# A minibinder against a nuclear transport factor 2 family protein

The starting design is a helical minibinder of 66 residues that lays its first two helices against a nuclear transport factor 2 family protein from leotiomyceta. All structures here, and all gains, losses and ties, are computed rather than measured.

Target: MSSSDGLVPVIIYLVGQSRVNDVVLADENTESFEHLAASFYSTLRPKIPEFFLEQGERTITQMWVEWDRGSADLLPQETEIVEGNFRAVLRILALRRGVDMIRVWLNEIE

Starting binder: SYEDYNPEEKELVDFLFDYIREVSNRRIIHLFKHLSNPKLKKIAYEILRDYFSDDEEFLRKLDEAA

Folding the sequences together gives this model.
Amino acid sequence: MSSSDGLVPVIIYLVGQSRVNDVVLADENTESFEHLAASFYSTLRPKIPEFFLEQGERTITQMWVEWDRGSADLLPQETEIVEGNFRAVLRILALRRGVDMIRVWLNEIE
Amino acid sequence: SYEDYNPEEKELVDFLFDYIREVSNRRIIHLFKHLSNPKLKKIAYEILRDYFSDDEEFLRKLDEAA
């Protein structure tokens, strides 16, 4: 049974804290970018230190794929994941056998 | 030293050095300003003051947030 369940394994990490990372099973059938981002935050949340969250919980506001490309490649090495493209991005990640990564940003709390 | 810190203190130190390398000075000051645990804030202050010892503007902002 290949990827018949629609789950795509991918490494995600937090910008600013690359030690906060995990492998997730991203659901190609998730309803929206917001739901996808929320599932990624839920996975990373236990690894985020409490002192970083003292002013409140956060949300993921941006997600970018870092394509694993060779050096000297003049093409863009990254793609922002948005509502309009997230299913296509997940499909490409699956076809590339999970060699690429997603980096995520959290909002700042004032 | 690092080896003498308890686990939470070690976590702060590790987090802080990653943060210094990966984010802007504004975000570093923002993290420091909002640390409420006095032991953690003291540790962060000492590290940041040493790391940025030649940056007068940063040190001024750090002291304002202390």

Binder helix 1 runs past the target loop from Gly16 to Arg19, while helix 2 reaches target Glu108 and Ile109. Binder Leu12, Phe15, Tyr19, Leu31, Leu35 and Leu40 gather around Phe51 and Phe52 on a target helix, which also presents Glu54 and Gln55. Each step edits the current lead, initially this design. Residues below belong to the binder unless marked as the target's.

## Helices 1 and 2 and the adjoining loop

Step 1 puts histidine in place of Tyr19, which rests against target Gly16 and Phe52. The change seems to hurt predicted binding. The variant has no reliable pose, but histidine may be too short and polar for this spot.

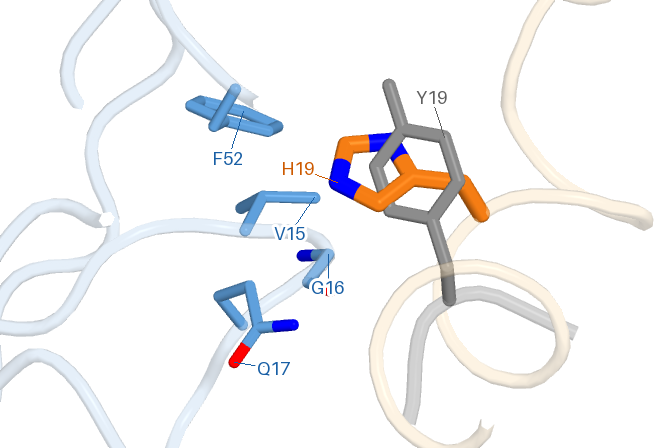
Histidine in place of Tyr19 near target Gly16 and Phe52, with the old side chain gray, the new one orange and target residues blue. Dashes in these pictures mark polar contacts in a single prediction; the discussion ignores those that don't recur across predictions.

Step 2 puts glutamate in place of Asp18, which forms a salt bridge with target Arg19, and phenylalanine in place of Leu35, a loop residue against target Phe51. Owing to the pair, the modelled complex weakens. Its geometry is uncertain, and either larger side chain could be responsible.

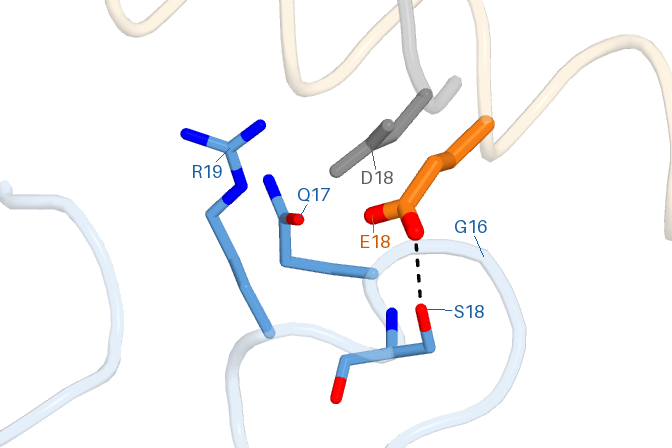
Glutamate in place of Asp18, near target Arg19.

Step 3 puts threonine in place of Arg27, a helix 2 residue that lies against target Glu108 and pairs with its charge. Once threonine is introduced, the predicted interaction weakens. No dependable contacts emerge, though a short, neutral side chain cannot keep that salt bridge.

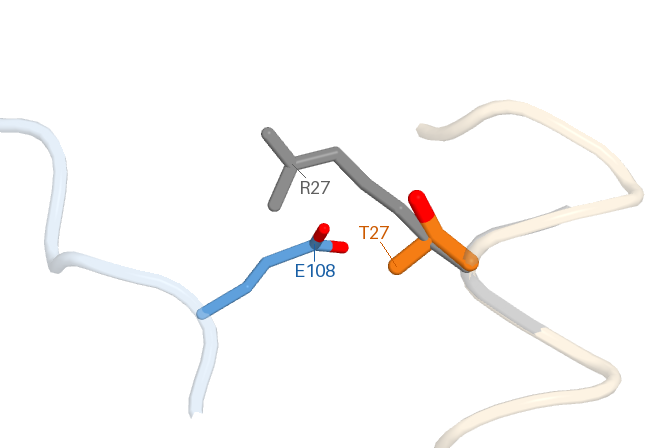
Threonine in place of Arg27, overlaid on the earlier pose near target Glu108.

Step 4 puts serine in place of Glu22 and methionine in place of Leu40. Glu22 hydrogen-bonds to target Ser18 and the backbone of target Gly16 and Gln17, while Leu40 meets target Phe51 from helix 3. Per the model, binding moves downward. The binder's placement is unresolved, and the two effects cannot be separated.

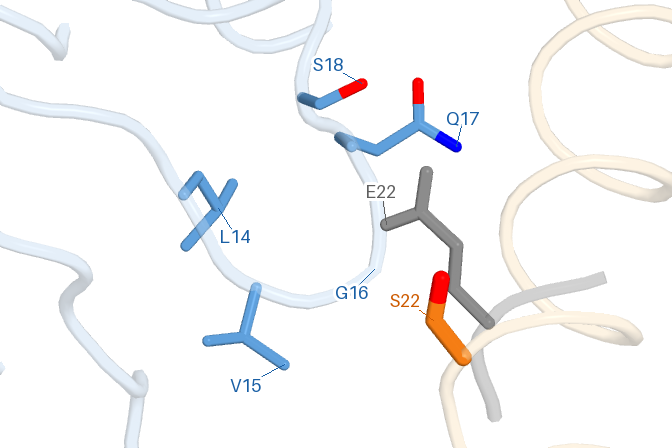
Serine in place of Glu22, near target Gly16, Gln17 and Ser18.

Step 5 puts proline in place of Arg26, another salt-bridge partner of target Glu108 on helix 2. The variant's predicted affinity stays about level with the current lead, and the edit is not kept. Proline makes no lasting target contact, so this bridge appears dispensable, perhaps because Arg27 serves the same glutamate.

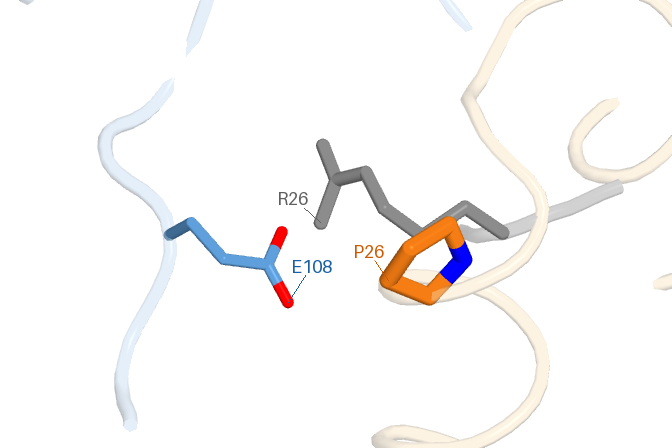
Proline in place of Arg26, near target Glu108.

Step 6 puts methionine in place of Leu35, beside target Phe51. Relative to the current lead, it is predicted to bind worse. No trustworthy pose shows why, although branched leucine may fit the ring better than a flexible chain does.

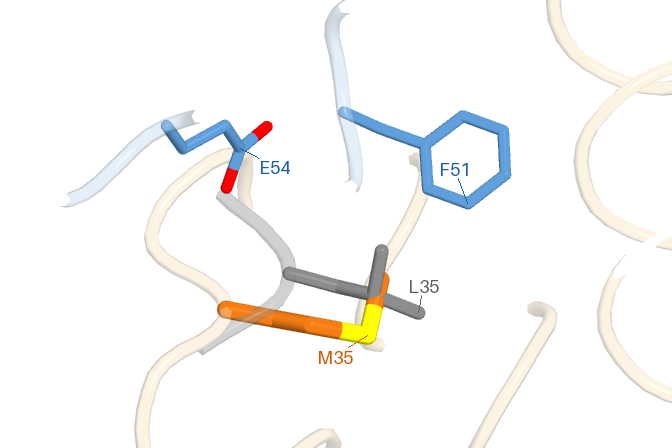
Methionine in place of Leu35, near target Phe51 and Glu54.

Step 7 puts valine in place of Glu11, which lies against target Pro49 and Phe51, and histidine in place of Ser36, which hydrogen-bonds to target Glu54. The combination seems to hurt computed binding. The new contacts are uncertain, so neither edit can take the blame.

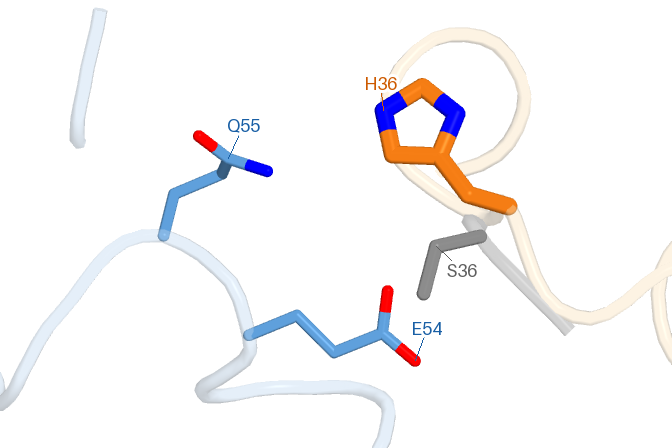
Histidine in place of Ser36, overlaid on the earlier pose near target Glu54 and Gln55.

Step 8 puts serine in place of Tyr19 and lysine in place of Leu35, the neighbours of target Phe52 and Phe51 respectively. With both edits, the modelled complex weakens. It settles into no clear arrangement, but less hydrophobic cover for the two rings is a plausible cause.

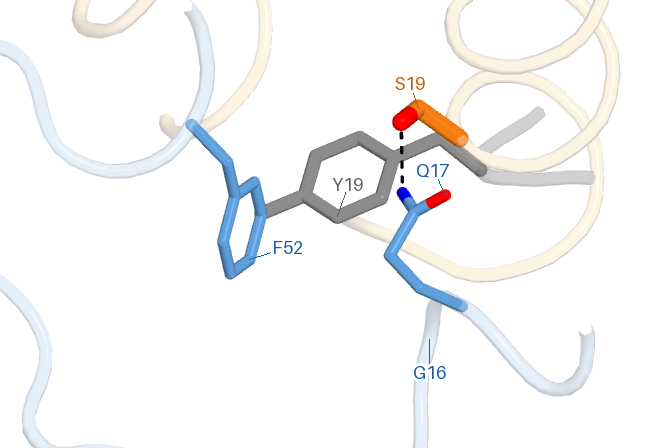
Serine in place of Tyr19, near target Gly16 and Phe52.

Step 9 puts tyrosine in place of Glu22, the hydrogen-bond partner of target Gly16, Gln17 and Ser18. Once tyrosine is introduced, the computed interaction weakens. The pose is doubtful, though a bulky ring may be hard to fit so near the target's backbone.

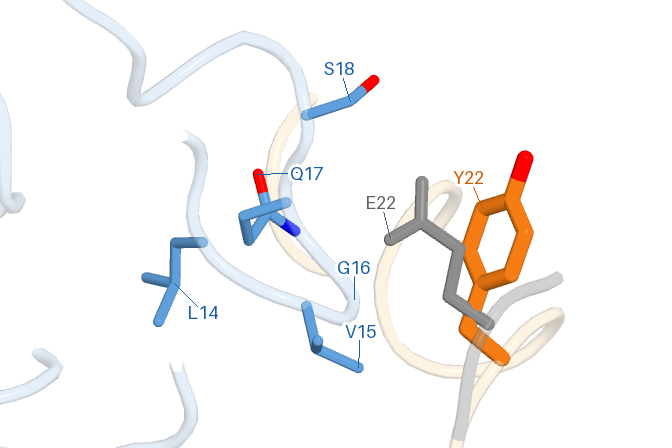
Tyrosine in place of Glu22, near target Gly16, Gln17 and Ser18.

Step 10 puts glycine in place of Glu11, next to target Pro49 and Phe51, and phenylalanine in place of His30, which touches target Ile109 and hydrogen-bonds to its backbone. Per the model, binding falls. The contacts cannot be read reliably, but glycine may loosen helix 1, and phenylalanine's ring cannot supply that hydrogen bond.

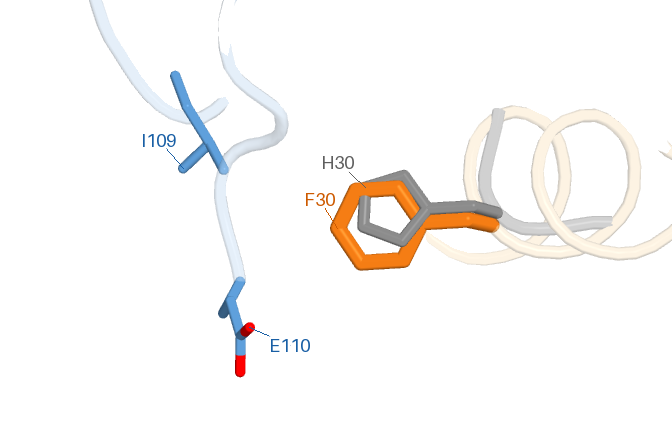
Phenylalanine in place of His30, overlaid on the earlier pose near target Ile109 and Glu110.

Step 11 puts asparagine in place of His30, the same helix 2 partner of target Ile109. Predicted affinity rises far above the current lead, and the edit is carried forward. Asn30 keeps the hydrogen bond to the target's backbone and rests against target Glu108, while His34 gains contact with target Ile109. The smaller polar side chain may let helix 2 fit this loop more closely.

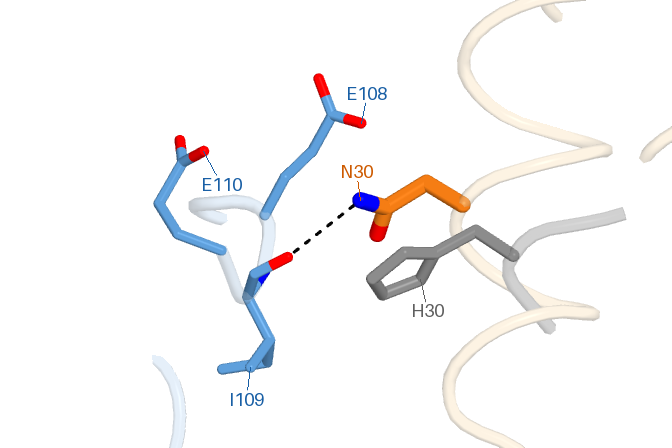
Asparagine in place of His30, near target Glu108 and Ile109.

## Around the target helix

Step 12 puts tryptophan in place of Asn37, a loop residue that only grazes target Glu54. Relative to the current lead, it is expected to bind far worse. No credible pose results, and the slight original contact does not explain so large a loss.

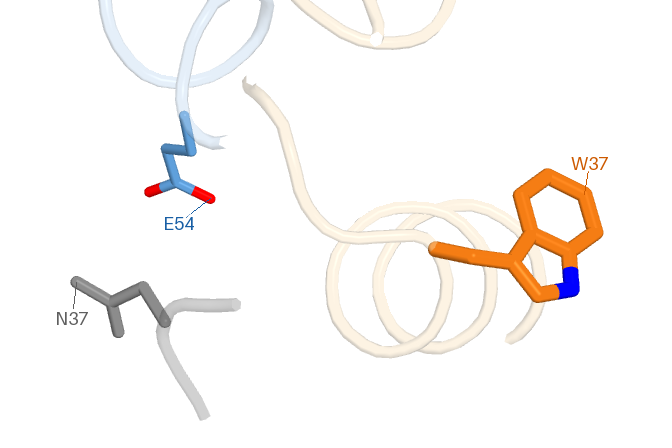
Tryptophan in place of Asn37, overlaid on the earlier pose near target Glu54.

Step 13 puts isoleucine in place of Tyr19, which touches target Gly16 and Phe52 and here shares a backbone hydrogen bond with that glycine. The change seems to hurt predicted binding badly. The new contacts are unresolved, but a side chain that branches next to the backbone may fit this helical position poorly.

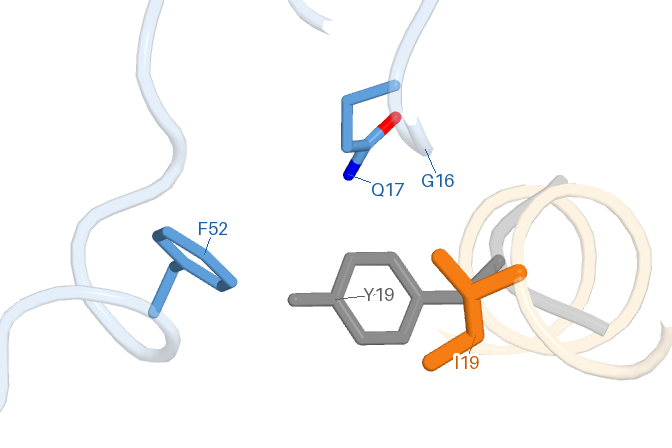
Isoleucine in place of Tyr19, near target Gly16 and Phe52.

Step 14 puts phenylalanine in place of Leu31, which meets target Phe52 from helix 2. Owing to this edit, the modelled complex strengthens, and the variant becomes the current lead. Phe31 reaches both target Phe51 and Phe52, while Leu35 loses its contact with the former. An aromatic ring probably covers the pair better than leucine does.

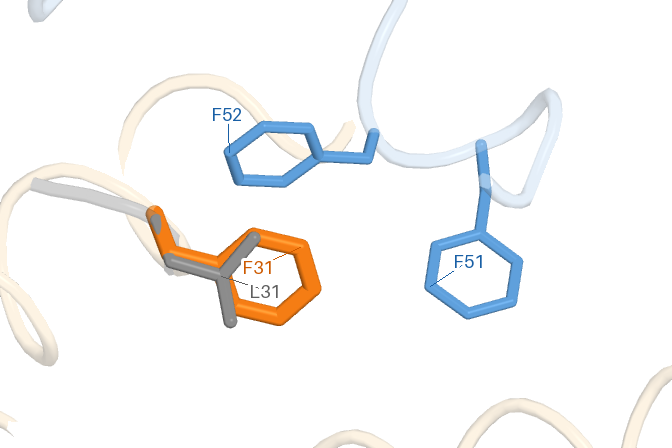
Phenylalanine in place of Leu31, near target Phe51 and Phe52.

Step 15 puts glutamate in place of Arg27, now against target Trp105 as well as Glu108, and asparagine in place of His34, which touches target Gln55 and Ile109. Once both are introduced, the predicted interaction weakens. Asn34 hydrogen-bonds to the same two partners, Glu27 brings a negative charge close to target Glu108, and Val23 loses contact with target Val15. Charge repulsion is a likely contributor, though this step does not isolate it.

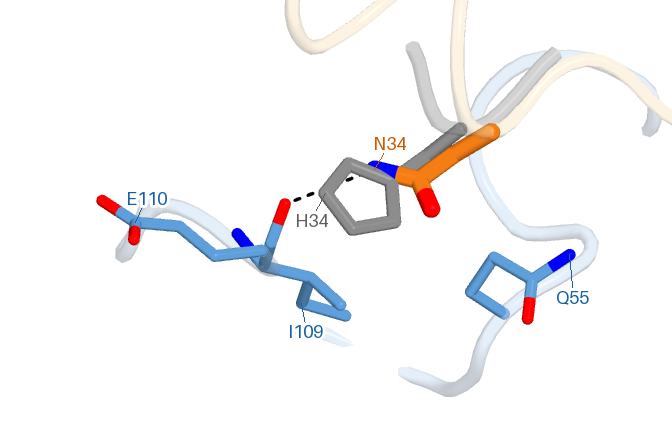
Asparagine in place of His34, near target Gln55 and Ile109.

Step 16 puts tyrosine in place of Phe15, which sits on helix 1 among target Gln17, Pro49, Phe51 and Phe52. Per the model, binding moves sharply downward. Tyr15 picks up target Arg19 and Val20 but leaves target Phe52, and Glu22 loses a hydrogen bond to the backbone of target Ser18. The added hydroxyl may push the ring out of its hydrophobic seat.

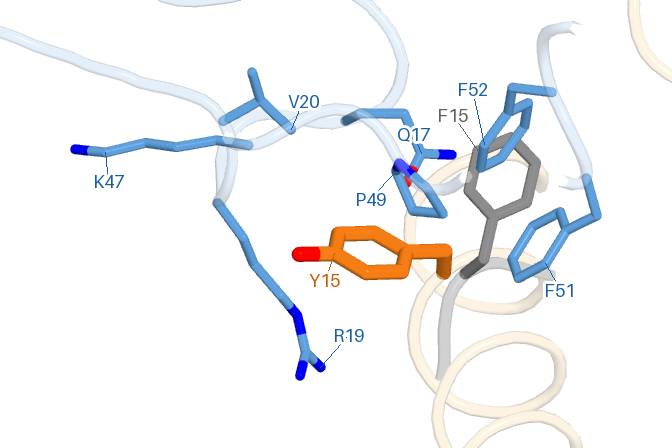
Tyrosine in place of Phe15, near target Gln17, Arg19, Val20, Phe51 and Phe52.

Step 17 puts isoleucine in place of His34, which lies against target Gln55 and Ile109. The variant's expected affinity sinks below the current lead. Ile34 makes a backbone hydrogen bond to target Gln55 but gives up both packing contacts. That loss probably outweighs the return of Leu35 to target Phe51, and Arg21 also ends up near the like charge of target Arg19.

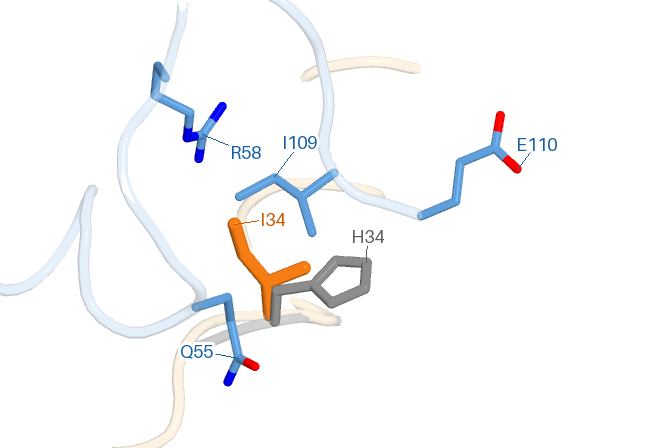
Isoleucine in place of His34, near target Gln55 and Ile109.

## Beside target Gly16 and Glu54

Step 18 puts methionine in place of Tyr19, against target Gly16 and Phe52. It is predicted to bind about the same as the current lead, so tyrosine stays. Met19 only brushes target Gly16 and Gln17, while Leu35 regains target Phe51. A long, unbranched, nonpolar chain may be tolerated where histidine and isoleucine are not, with the regained contact perhaps compensating.

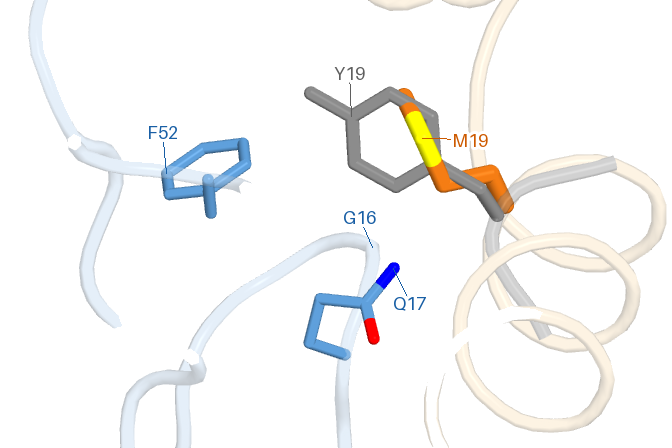
Methionine in place of Tyr19, near target Gly16, Gln17 and Phe52.

Step 19 puts isoleucine in place of Glu22, which hydrogen-bonds along target Gly16 to Ser18, and lysine in place of Ser36, which hydrogen-bonds to target Glu54. The pair seems to help predicted binding greatly, and both edits are kept. Ile22 rests on target Gly16, and Lys36 lies along target Glu54 and Gln55. Arg27 gains a hydrogen bond to the backbone of target Leu106, and Phe31 now touches and hydrogen-bonds to target Gln55. Meanwhile Phe15 loses target Pro49 and its hydrogen bond to target Gln17, and Val23 leaves target Val15. Isoleucine may avoid the cost of burying a charge, and lysine may suit its acidic neighbour, but neither is tested alone.

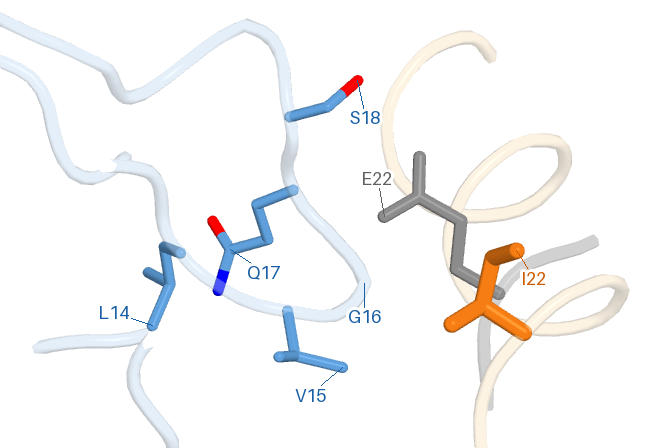
Isoleucine in place of Glu22, near target Val15, Gly16 and Gln17.

## The whole interface

The best design comes from step 19 and carries Ile22, Asn30, Phe31 and Lys36. It is predicted to bind far better than the start, and its interface is modelled with confidence.

Final binder: SYEDYNPEEKELVDFLFDYIRIVSNRRIINFFKHLKNPKLKKIAYEILRDYFSDDEEFLRKLDEAA

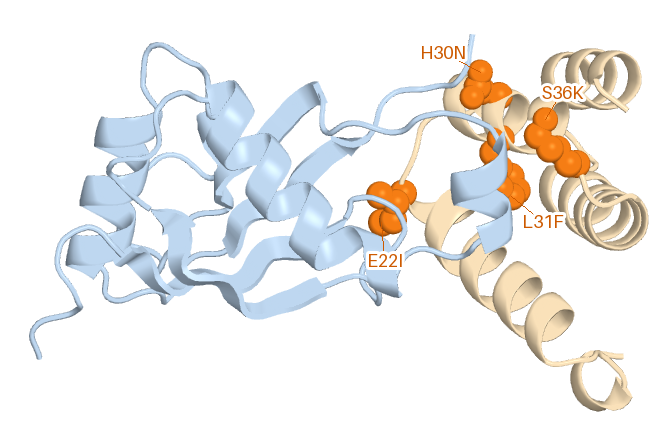
The final complex, with the target pale blue, the binder pale orange and side chains that differ from the start as orange spheres.

The predictions favor hydrophobic cover over target Phe51 and Phe52, with phenylalanine at binder positions 15 and 31 and tyrosine, or alternatively methionine, at 19. Along target Trp105 to Ile109, they favor arginine at 27, a compact hydrogen-bonding asparagine at 30 and histidine at 34, while the salt bridge from 26 appears optional. Isoleucine at 22 and lysine at 36 are favored as a pair.

They disfavor tyrosine at 15 or 22, histidine or isoleucine at 19, isoleucine at 34 and tryptophan at 37. Threonine at 27 fares poorly, as probably does a negative charge there, facing target Glu108. Leucine remains the safest choice at 35, although its replacements are tried only in the starting design.